# Substitutions in a nanobody against a DUF952 protein

The target is a DUF952 domain-containing protein from Sordariomycetes.

Target sequence: MSAPNTPPKYLYKILDVEPPVPLPDELPLSELDANDGFIHLSVAEQIPSTGGLFFDAHKTLWVLKLNFESLGTVKWEGSDDDGRAFPHLYGGFGAKEVVGVKIVERAGGEGWRGIFERDEWLE

Starting nanobody (VHH), numbered sequentially along the chain: QVQLVETGGGLVQPGGSLRLSCTASGFTFSDAHMRWVRQAPGKGLEWLSGINYDSSWITYADSVKGRFTISRDNAKNTLYLQMNSLQPDDTAVYFCAATEYDFDLGGYGGGRTDYWGQGTQVTVSS

Modelled complex:
């Protein structure tokens, strides 16, 4: 398990429901995040797998882009299939940290992994 | 064998206070995220509060914020919930729950295990 050698500029959060508009100062926790005691985030390279593994039942996703430098405590824990640790946020986030929101819709049959692998908005 | 045992429930008048304890055994308590969840009569589970392994992040549901305080003592393997200004709507079975993450296990979703206590009854009634 290892943190990236160079801190990323952005981290990402996939939502399966539309976030509040306008974004509040602190987004409500998902059930998963509340149960786990940290907010699950991803680096860009982890989004294709996260989308494909956990969101296959959804036709529409919202991806939040967060400014890493503005976040509170991020711990690099666990390991994806490529040996990258996951960024876990031990704190809240909201309008001040979110620098972009992208709505992504898919046609029937197309997998989220492929969609996100091609998405240059994920940097 | 993992055990989470809640104590401290009981009958209390409106406006009163109770302190719940949850004593853990059979897992590494100091590595676990801990939370309190309640179930009122005829209702589903309601998450109330969470505290991560080193107490660096503590969260509350809006319904209890300002009245309830979660804390933990890792040396005693014990989780606490101080409940103040109790109202009849707080009547429920209160559960202690733990999530143990083994970050040495790889893959998405690997290494996560949940444990639940048996619950303790809190009744707020005049």
């Amino acid at each position: 398990m290892s943190a990236p050698n160079t801190p990323p500029k952005y981290l990402y959060k996939i939502l399966d429901v539309e976030p509040p508009v306008p974004l509040p100062d602190e987004l409500p926790l998902s059930e998963l995040d509340a149960n786990d005691g940290f907010i699950h985030l991803s680096v860009a390279e982890q989004i294709p797998s996260t989308g494909g593994l956990f969101f296959d039942a959804h036709k529409t996703l919202w991806v939040l882009k967060l400014n890493f430098e503005s976040l509170g405590t991020v711990k690099w824990e666990g390991s994806d299939d490529d040996g990258r640790a996951f960024p876990h946020l031990y704190g809240g986030f909201g309008a001040k940290e979110v620098v972009g929101v992208k709505i992504v819709e898919r046609a029937g049959g197309e997998g989220w992994r492929g969609i996100f692998e091609r998405d240059e908005w994920l940097e | 064998q993992v055990q989470l045992v809640e104590t401290g429930g009981g009958l209390v008048q409106p406006g009163g206070s109770l302190r719940l304890s949850c004593t853990a055994s059979g897992f590494t308590f100091s590595d676990a995220h801990m939370r309190w969840v309640r179930q009122a009569p005829g209702k589903g589970l309601e998450w109330l509060s969470g505290i991560n392994y080193d107490s660096s992040w503590i969260t509350y549901a809006d319904s209890v914020k300002g009245r309830f305080t979660i804390s933990r003592d890792n040396a005693k393997n014990t989780l606490y919930l101080q409940m103040n200004s109790l109202q009849p709507d707080d009547t429920a079975v209160y559960f202690c729950a733990a999530t143990e993450y083994d970050f040495d296990l790889g893959g998405y979703g690997g290494g996560r295990t949940d444990y639940w206590g048996q619950g303790t009854q809190v009744t707020v009634s005049s």

All structures and binding effects described here are computed rather than measured.

## Asp104 to Gly

Asp104, in the nanobody's CDR3 loop, only grazes target Met1. Taken on its own, Asp104 to Gly appears to disfavor binding in the prediction.

The mutant cannot be placed reliably on the target, which the loss of so faint a contact hardly explains. Glycine allows more backbone conformations than other residues, so it may make the loop too flexible.

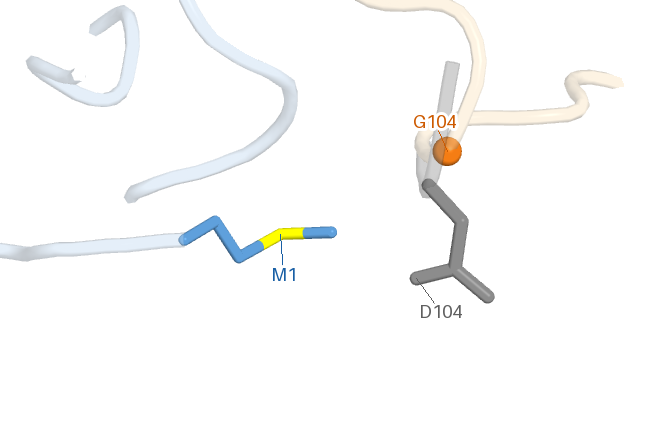
Asp104 to Gly beside target Met1, with the old side chain in gray, the new residue in orange and the target in blue. These views use one predicted model apiece and draw its polar contacts as dashes; the text goes by what most predictions agree on, which may be fewer bonds.

## Arg35 to His

The nanobody's Arg35, in CDR1, lies against target Asn35 and hydrogen-bonds to its side chain and backbone. Engineered into the current lead, still the starting design, Arg35 to His is predicted to loosen binding.

No dependable binding arrangement emerges. Histidine is shorter than arginine and has fewer hydrogen-bond donors, so it probably cannot reproduce these bonds.

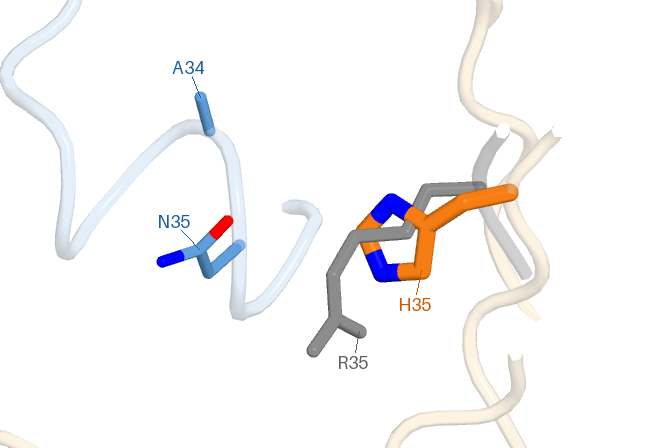
Arg35 to His beside target Ala34 and Asn35.

## Phe103 to Lys

Phe103 in CDR3 nestles among target Phe38, Glu77, Gly78 and His88. When the Phe103 to Lys mutant is assessed, it is predicted to bind less strongly than the current lead.

Its position on the target is uncertain. Lysine could in principle pair with Glu77, but its flexible, charged chain is probably a poor replacement for a flat ring beside Phe38 and His88.

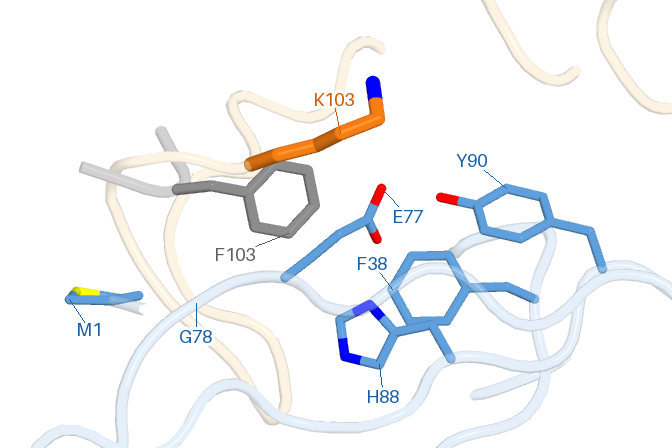
Phe103 to Lys among target Phe38, Glu77, Gly78 and His88.

## His33 to Thr

His33 in CDR1 hydrogen-bonds to the backbone of target Ala34 and rests against Asp36 and Gly37. By itself, His33 to Thr appears binding-neutral in the prediction, and it is not carried forward.

Thr33 touches target Asp36 and bonds to its backbone, while nanobody Tyr108 gains contact with target Phe55. These gains may offset the lost contacts with Ala34 and Gly37.

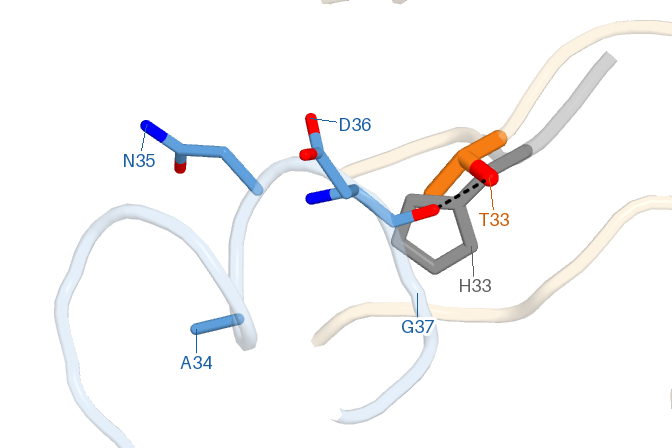
His33 to Thr beside target Ala34, Asn35, Asp36 and Gly37.

## Asp104 to Arg

This substitution reverses the charge of the CDR3 residue that brushes target Met1. Introduced into the current lead, Asp104 to Arg is predicted to preserve binding, and the lead keeps its aspartate.

Arg104 makes no lasting target contact, although nanobody Tyr101 gains a hydrogen bond to target Asp36. Charge seems to matter little here, which fits the idea that glycine's cost lies in the backbone.

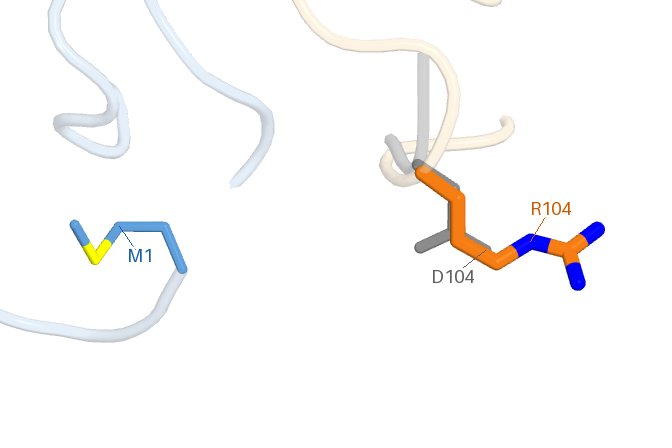
Asp104 to Arg near target Met1.

## Arg35 to Ile

Here a branched hydrocarbon replaces the CDR1 arginine that hydrogen-bonds to target Asn35. The Arg35 to Ile mutant is expected to bind less strongly than the current lead.

The modelled complex is too uncertain to show new contacts. Isoleucine's side chain cannot form hydrogen bonds, and together with the histidine result this suggests a need for both reach and donor groups.

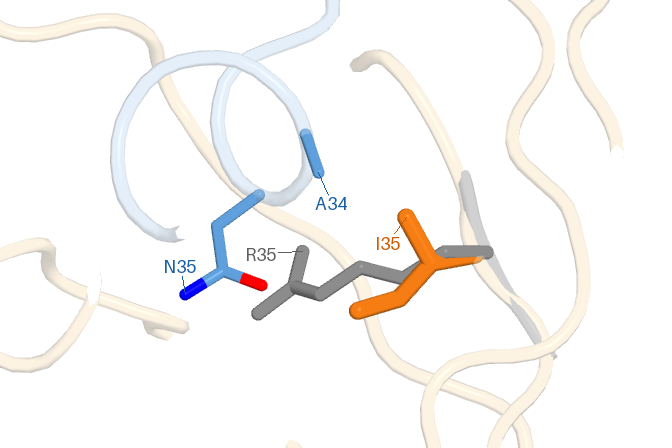
Arg35 to Ile, with the mutant laid onto the earlier design's pose, beside target Ala34 and Asn35.

## His33 to Lys

Nanobody His33 lies along target Asp36 and Gly37 and bonds to the backbone of Ala34. On its own, His33 to Lys is predicted to disfavor binding.

The mutant finds no well-defined position on the target. Although acidic Asp36 is close, a long, charged side chain may fit poorly against this stretch of backbone, particularly near the nanobody's own positive Arg35.

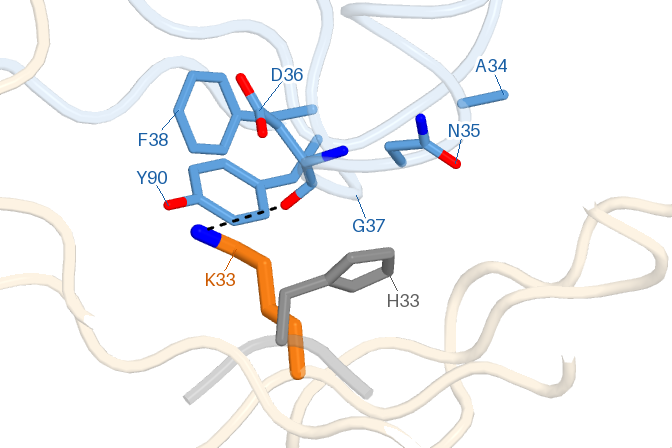
His33 to Lys with target Ala34 through Phe38 and Tyr90.

## Trp57 to Leu

Trp57 in CDR2 spreads across target Leu29, Gly37, Phe38, Ile39, Tyr90 and Gly91. Built into the current lead, Trp57 to Leu loosens predicted binding.

No trustworthy complex results. Leucine is hydrophobic too, but it probably covers too little of this surface, where glycines leave room for a broad ring to approach the backbone.

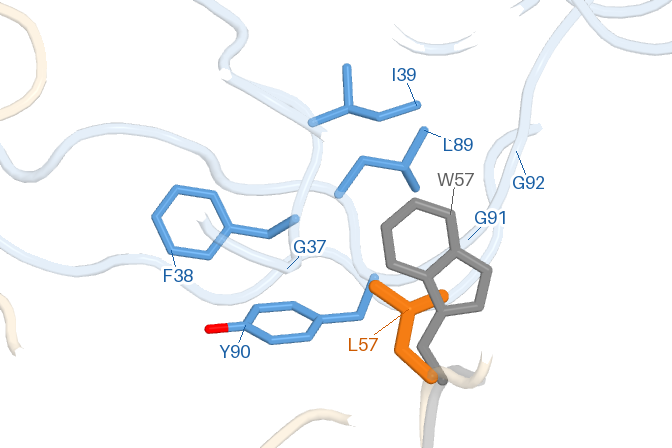
Trp57 to Leu, with the mutant laid onto the earlier design's pose, near target Gly37, Phe38, Ile39, Tyr90 and Gly91.

## Trp57 to Thr

A small polar residue now replaces the CDR2 ring that covers the patch around target Phe38 and Tyr90. The Trp57 to Thr mutant is computed to bind less strongly than the current lead.

Its placement is again unreliable. Threonine would likely leave much of the patch uncovered, and its hydroxyl apparently does not compensate.

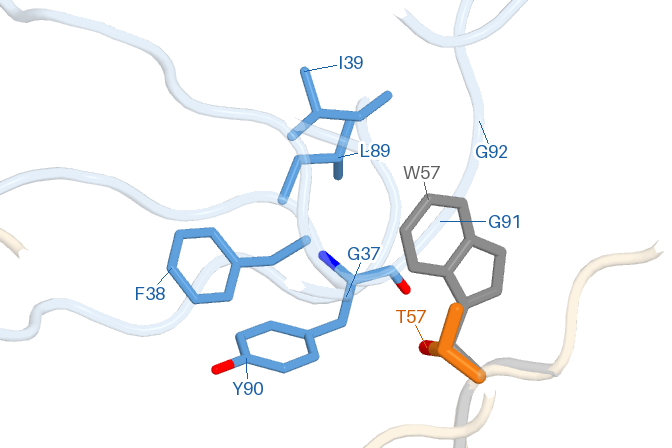
Trp57 to Thr, with the mutant superposed on the earlier design's pose, near target Gly37 through Ile39 and Leu89 through Gly92.

## Phe103 to Met

Methionine retains the nonpolar character of the CDR3 ring that meets target Phe38, Glu77, Gly78 and His88. Taken alone, Phe103 to Met appears to disfavor binding in the calculation.

Its new contacts cannot be assigned with confidence. Hydrophobicity alone seems insufficient, and the rigid, flat shape of phenylalanine probably matters as well.

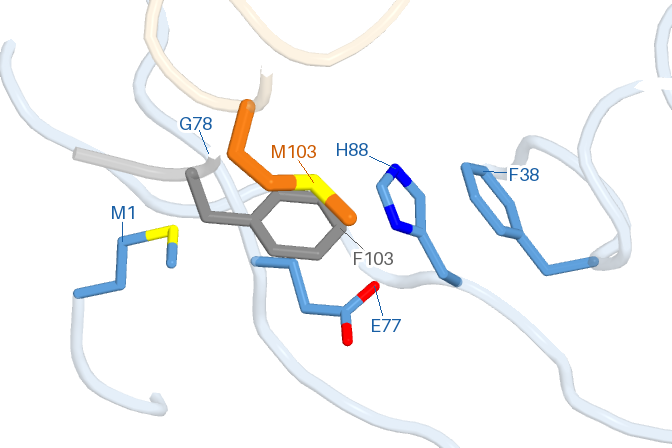
Phe103 to Met among target Met1, Phe38, Glu77, Gly78 and His88.

## Tyr53 to Glu

Tyr53 in CDR2 hydrogen-bonds to target Lys75. Placed in the current lead, Tyr53 to Glu is expected to preserve binding, and it is not adopted.

Glu53 only skims target Tyr90 and forms no salt bridge with Lys75. Nanobody His33 also shifts its hydrogen bond from the backbone of target Ala34 to that of Asp36. The tyrosine's bond to Lys75 therefore seems dispensable.

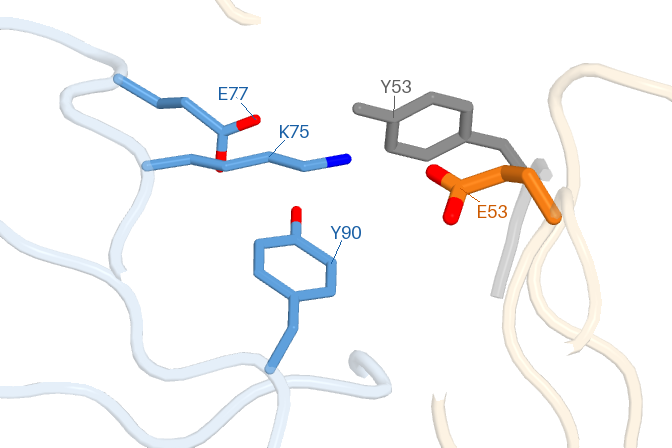
Tyr53 to Glu near target Lys75, Glu77 and Tyr90.

## His33 to Phe

Nanobody His33 offers a ring to target Asp36 and Gly37 and a hydrogen bond to the Ala34 backbone. The His33 to Phe mutant is predicted to bind more strongly than the current lead, and takes its place.

Phe33 lies against target Asn35, Asp36 and Gly37. Nanobody Tyr101 gains a hydrogen bond to target Asp36, while nanobody Thr99 loses its bond to the target's Asn35 backbone. The Tyr101 gain also accompanies the neutral Asp104 to Arg, so the likelier explanation is broader packing by an uncharged ring, which neither threonine nor lysine supplies.

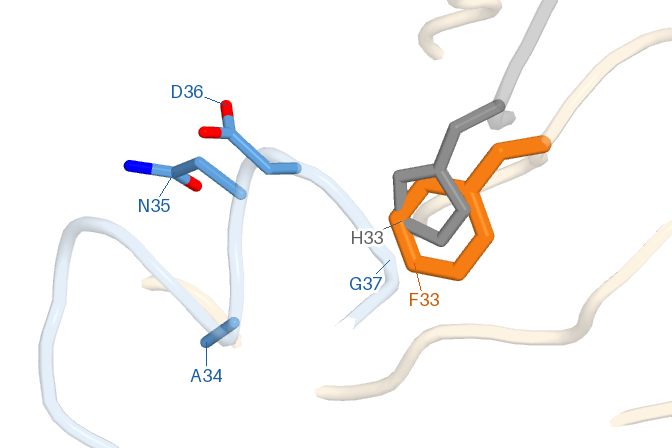
His33 to Phe beside target Ala34, Asn35, Asp36 and Gly37.

## Trp57 to Ile

In the lead carrying Phe33, Trp57 still covers target Leu29, Gly37, Phe38, Ile39, Tyr90 and Gly91. As a single substitution, Trp57 to Ile is predicted to disfavor binding strongly.

No convincing binding geometry is found. Like leucine and threonine, isoleucine lacks the wide aromatic face that this patch seems to require.

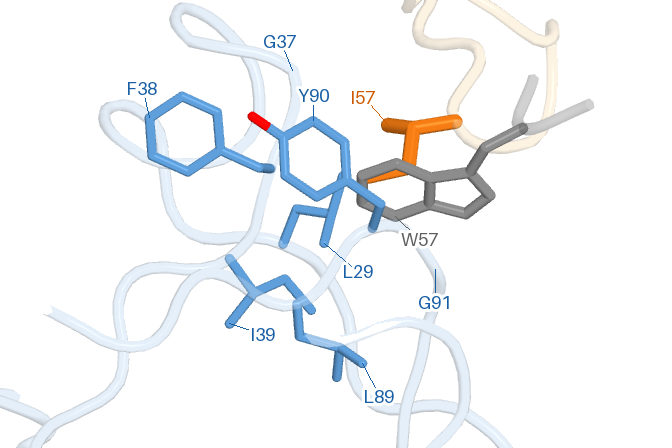
Trp57 to Ile among target Leu29, Gly37, Phe38, Ile39, Tyr90 and Gly91.

## Tyr101 to His

Tyr101 in CDR3 touches target Asp36 and Phe38 and hydrogen-bonds to the side chain and backbone of Asp36. Engineered into the current lead, Tyr101 to His tightens predicted binding and is carried forward with Phe33.

His101 keeps the packing against both residues without the hydrogen bonds. Elsewhere in CDR3, Tyr108 gains contact with target Thr50, and Arg112 with target Asn35. The smaller ring may let the loop settle more comfortably, a reminder to look beyond the substituted residue.

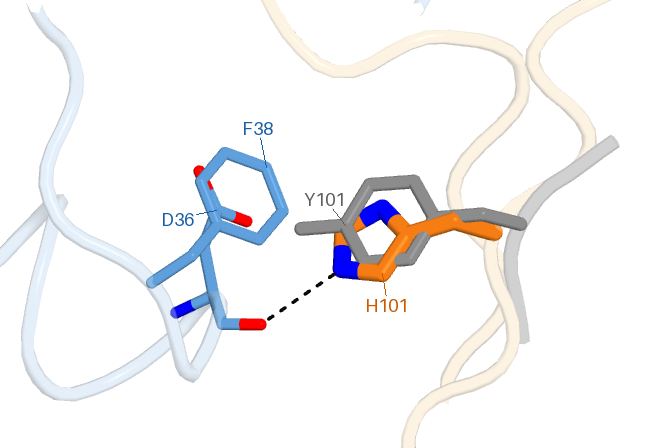
Tyr101 to His beside target Asp36 and Phe38.

## Phe103 to Asn

A short amide replaces the CDR3 ring lodged among target Phe38, Glu77, Gly78 and His88. The Phe103 to Asn mutant is predicted to bind far less strongly than the current lead.

Asn103 holds no persistent contact with the target. It is probably too short and too polar to fill the space the ring leaves.

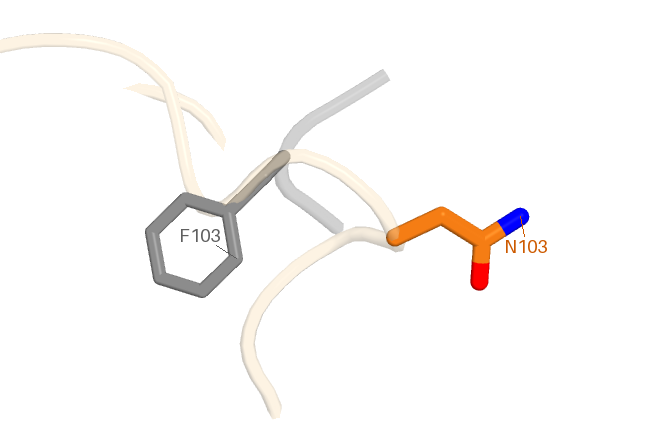
Phe103 to Asn, with the old binder laid onto the new pose and no target residue close enough to be drawn.

## Asp104 to Phe

Nanobody Asp104 still makes only glancing contact with target Met1. Taken on its own, Asp104 to Phe appears binding-neutral in the prediction, so the lead is unchanged.

Phe104 finds no stable partner, although nanobody Tyr108 picks up contact with target Leu53. Acidic, basic and aromatic residues all fare similarly here, suggesting that this side chain contributes little directly to the interface.

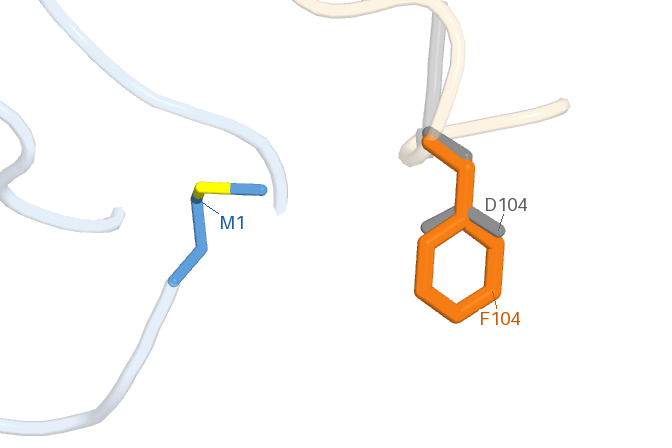
Asp104 to Phe near target Met1.

## Tyr53 to Asp

In the current lead, Tyr53 of CDR2 only brushes target Lys75. Introduced into this design, Tyr53 to Asp is predicted to tighten binding, and it joins Phe33 and His101.

Asp53 has no consistent target contact, so the contacts do not explain the gain. Longer-range attraction to Lys75 or a change in loop shape is possible. Glutamate has the same charge and brings no gain, but it is tested in the starting design, so the difference could reflect either side-chain length or the other substitutions.

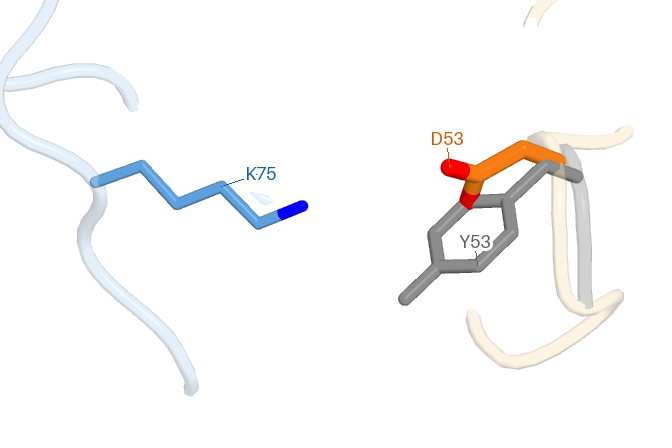
Tyr53 to Asp near target Lys75.

## Phe103 to Tyr

This substitution adds a hydroxyl to the CDR3 ring, which now touches target Met1, Phe38, Glu77, Gly78 and His88. The Phe103 to Tyr mutant is computed to bind less strongly than the current lead, so phenylalanine stays.

Tyr103 hydrogen-bonds to Glu77 and remains against Glu77, Gly78 and His88, but loses Met1 and Phe38. Accommodating the hydroxyl probably shifts the ring, at a cost in packing that the new bond does not repay.

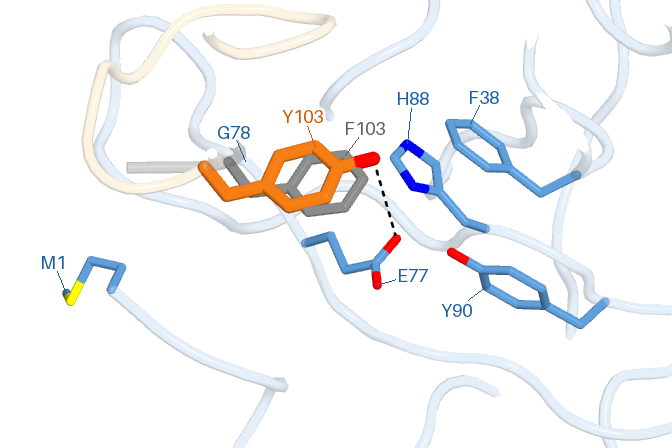
Phe103 to Tyr among target Met1, Phe38, Glu77, Gly78 and His88.

## The final design

The best design overall combines His33 to Phe, Tyr53 to Asp and Tyr101 to His. It is predicted to bind far better than the starting nanobody, and its interface is modelled with moderate confidence.

Final sequence: QVQLVETGGGLVQPGGSLRLSCTASGFTFSDAFMRWVRQAPGKGLEWLSGINDDSSWITYADSVKGRFTISRDNAKNTLYLQMNSLQPDDTAVYFCAATEHDFDLGGYGGGRTDYWGQGTQVTVSS

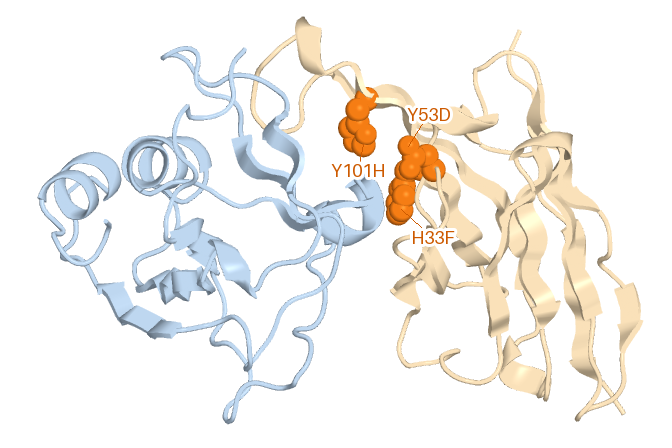
The whole final complex, with the target in pale blue, the nanobody in pale orange and the side chains that differ from the start as orange spheres.

## What this target wants from a binder

The predictions favor aromatic side chains gathered around target Gly37 and Phe38. Nanobody position 57 does best with tryptophan, which also reaches target Leu29, Ile39, Tyr90 and Gly91. Position 103 does best with phenylalanine, set against target Phe38, Glu77, Gly78 and His88. Phenylalanine is also favored at position 33, along target Asn35 through Gly37, and histidine is preferred to tyrosine at 101.

The main polar contacts come from nanobody Arg35, which hydrogen-bonds to target Asn35, and nanobody Arg112, which bonds to that residue's backbone and forms a salt bridge with target Asp36. Further modelled contacts join nanobody Trp47 to target Ala34, Thr59 to target Leu29, Tyr108 to target Phe54 and Phe86, and the Gly107 backbone to that of target Ser79. Among these nanobody residues, only Arg35 is tested by substitution. At the edge of the interface, aspartate is favored at position 53, while 104 accepts very different side chains.

The predictions argue against smaller, nonaromatic residues at nanobody positions 57 and 103, an added hydroxyl at 103, histidine or isoleucine at 35, lysine at 33 and glycine at 104. At the aromatic positions, they favor a well-fitting ring over an extra hydrogen bond.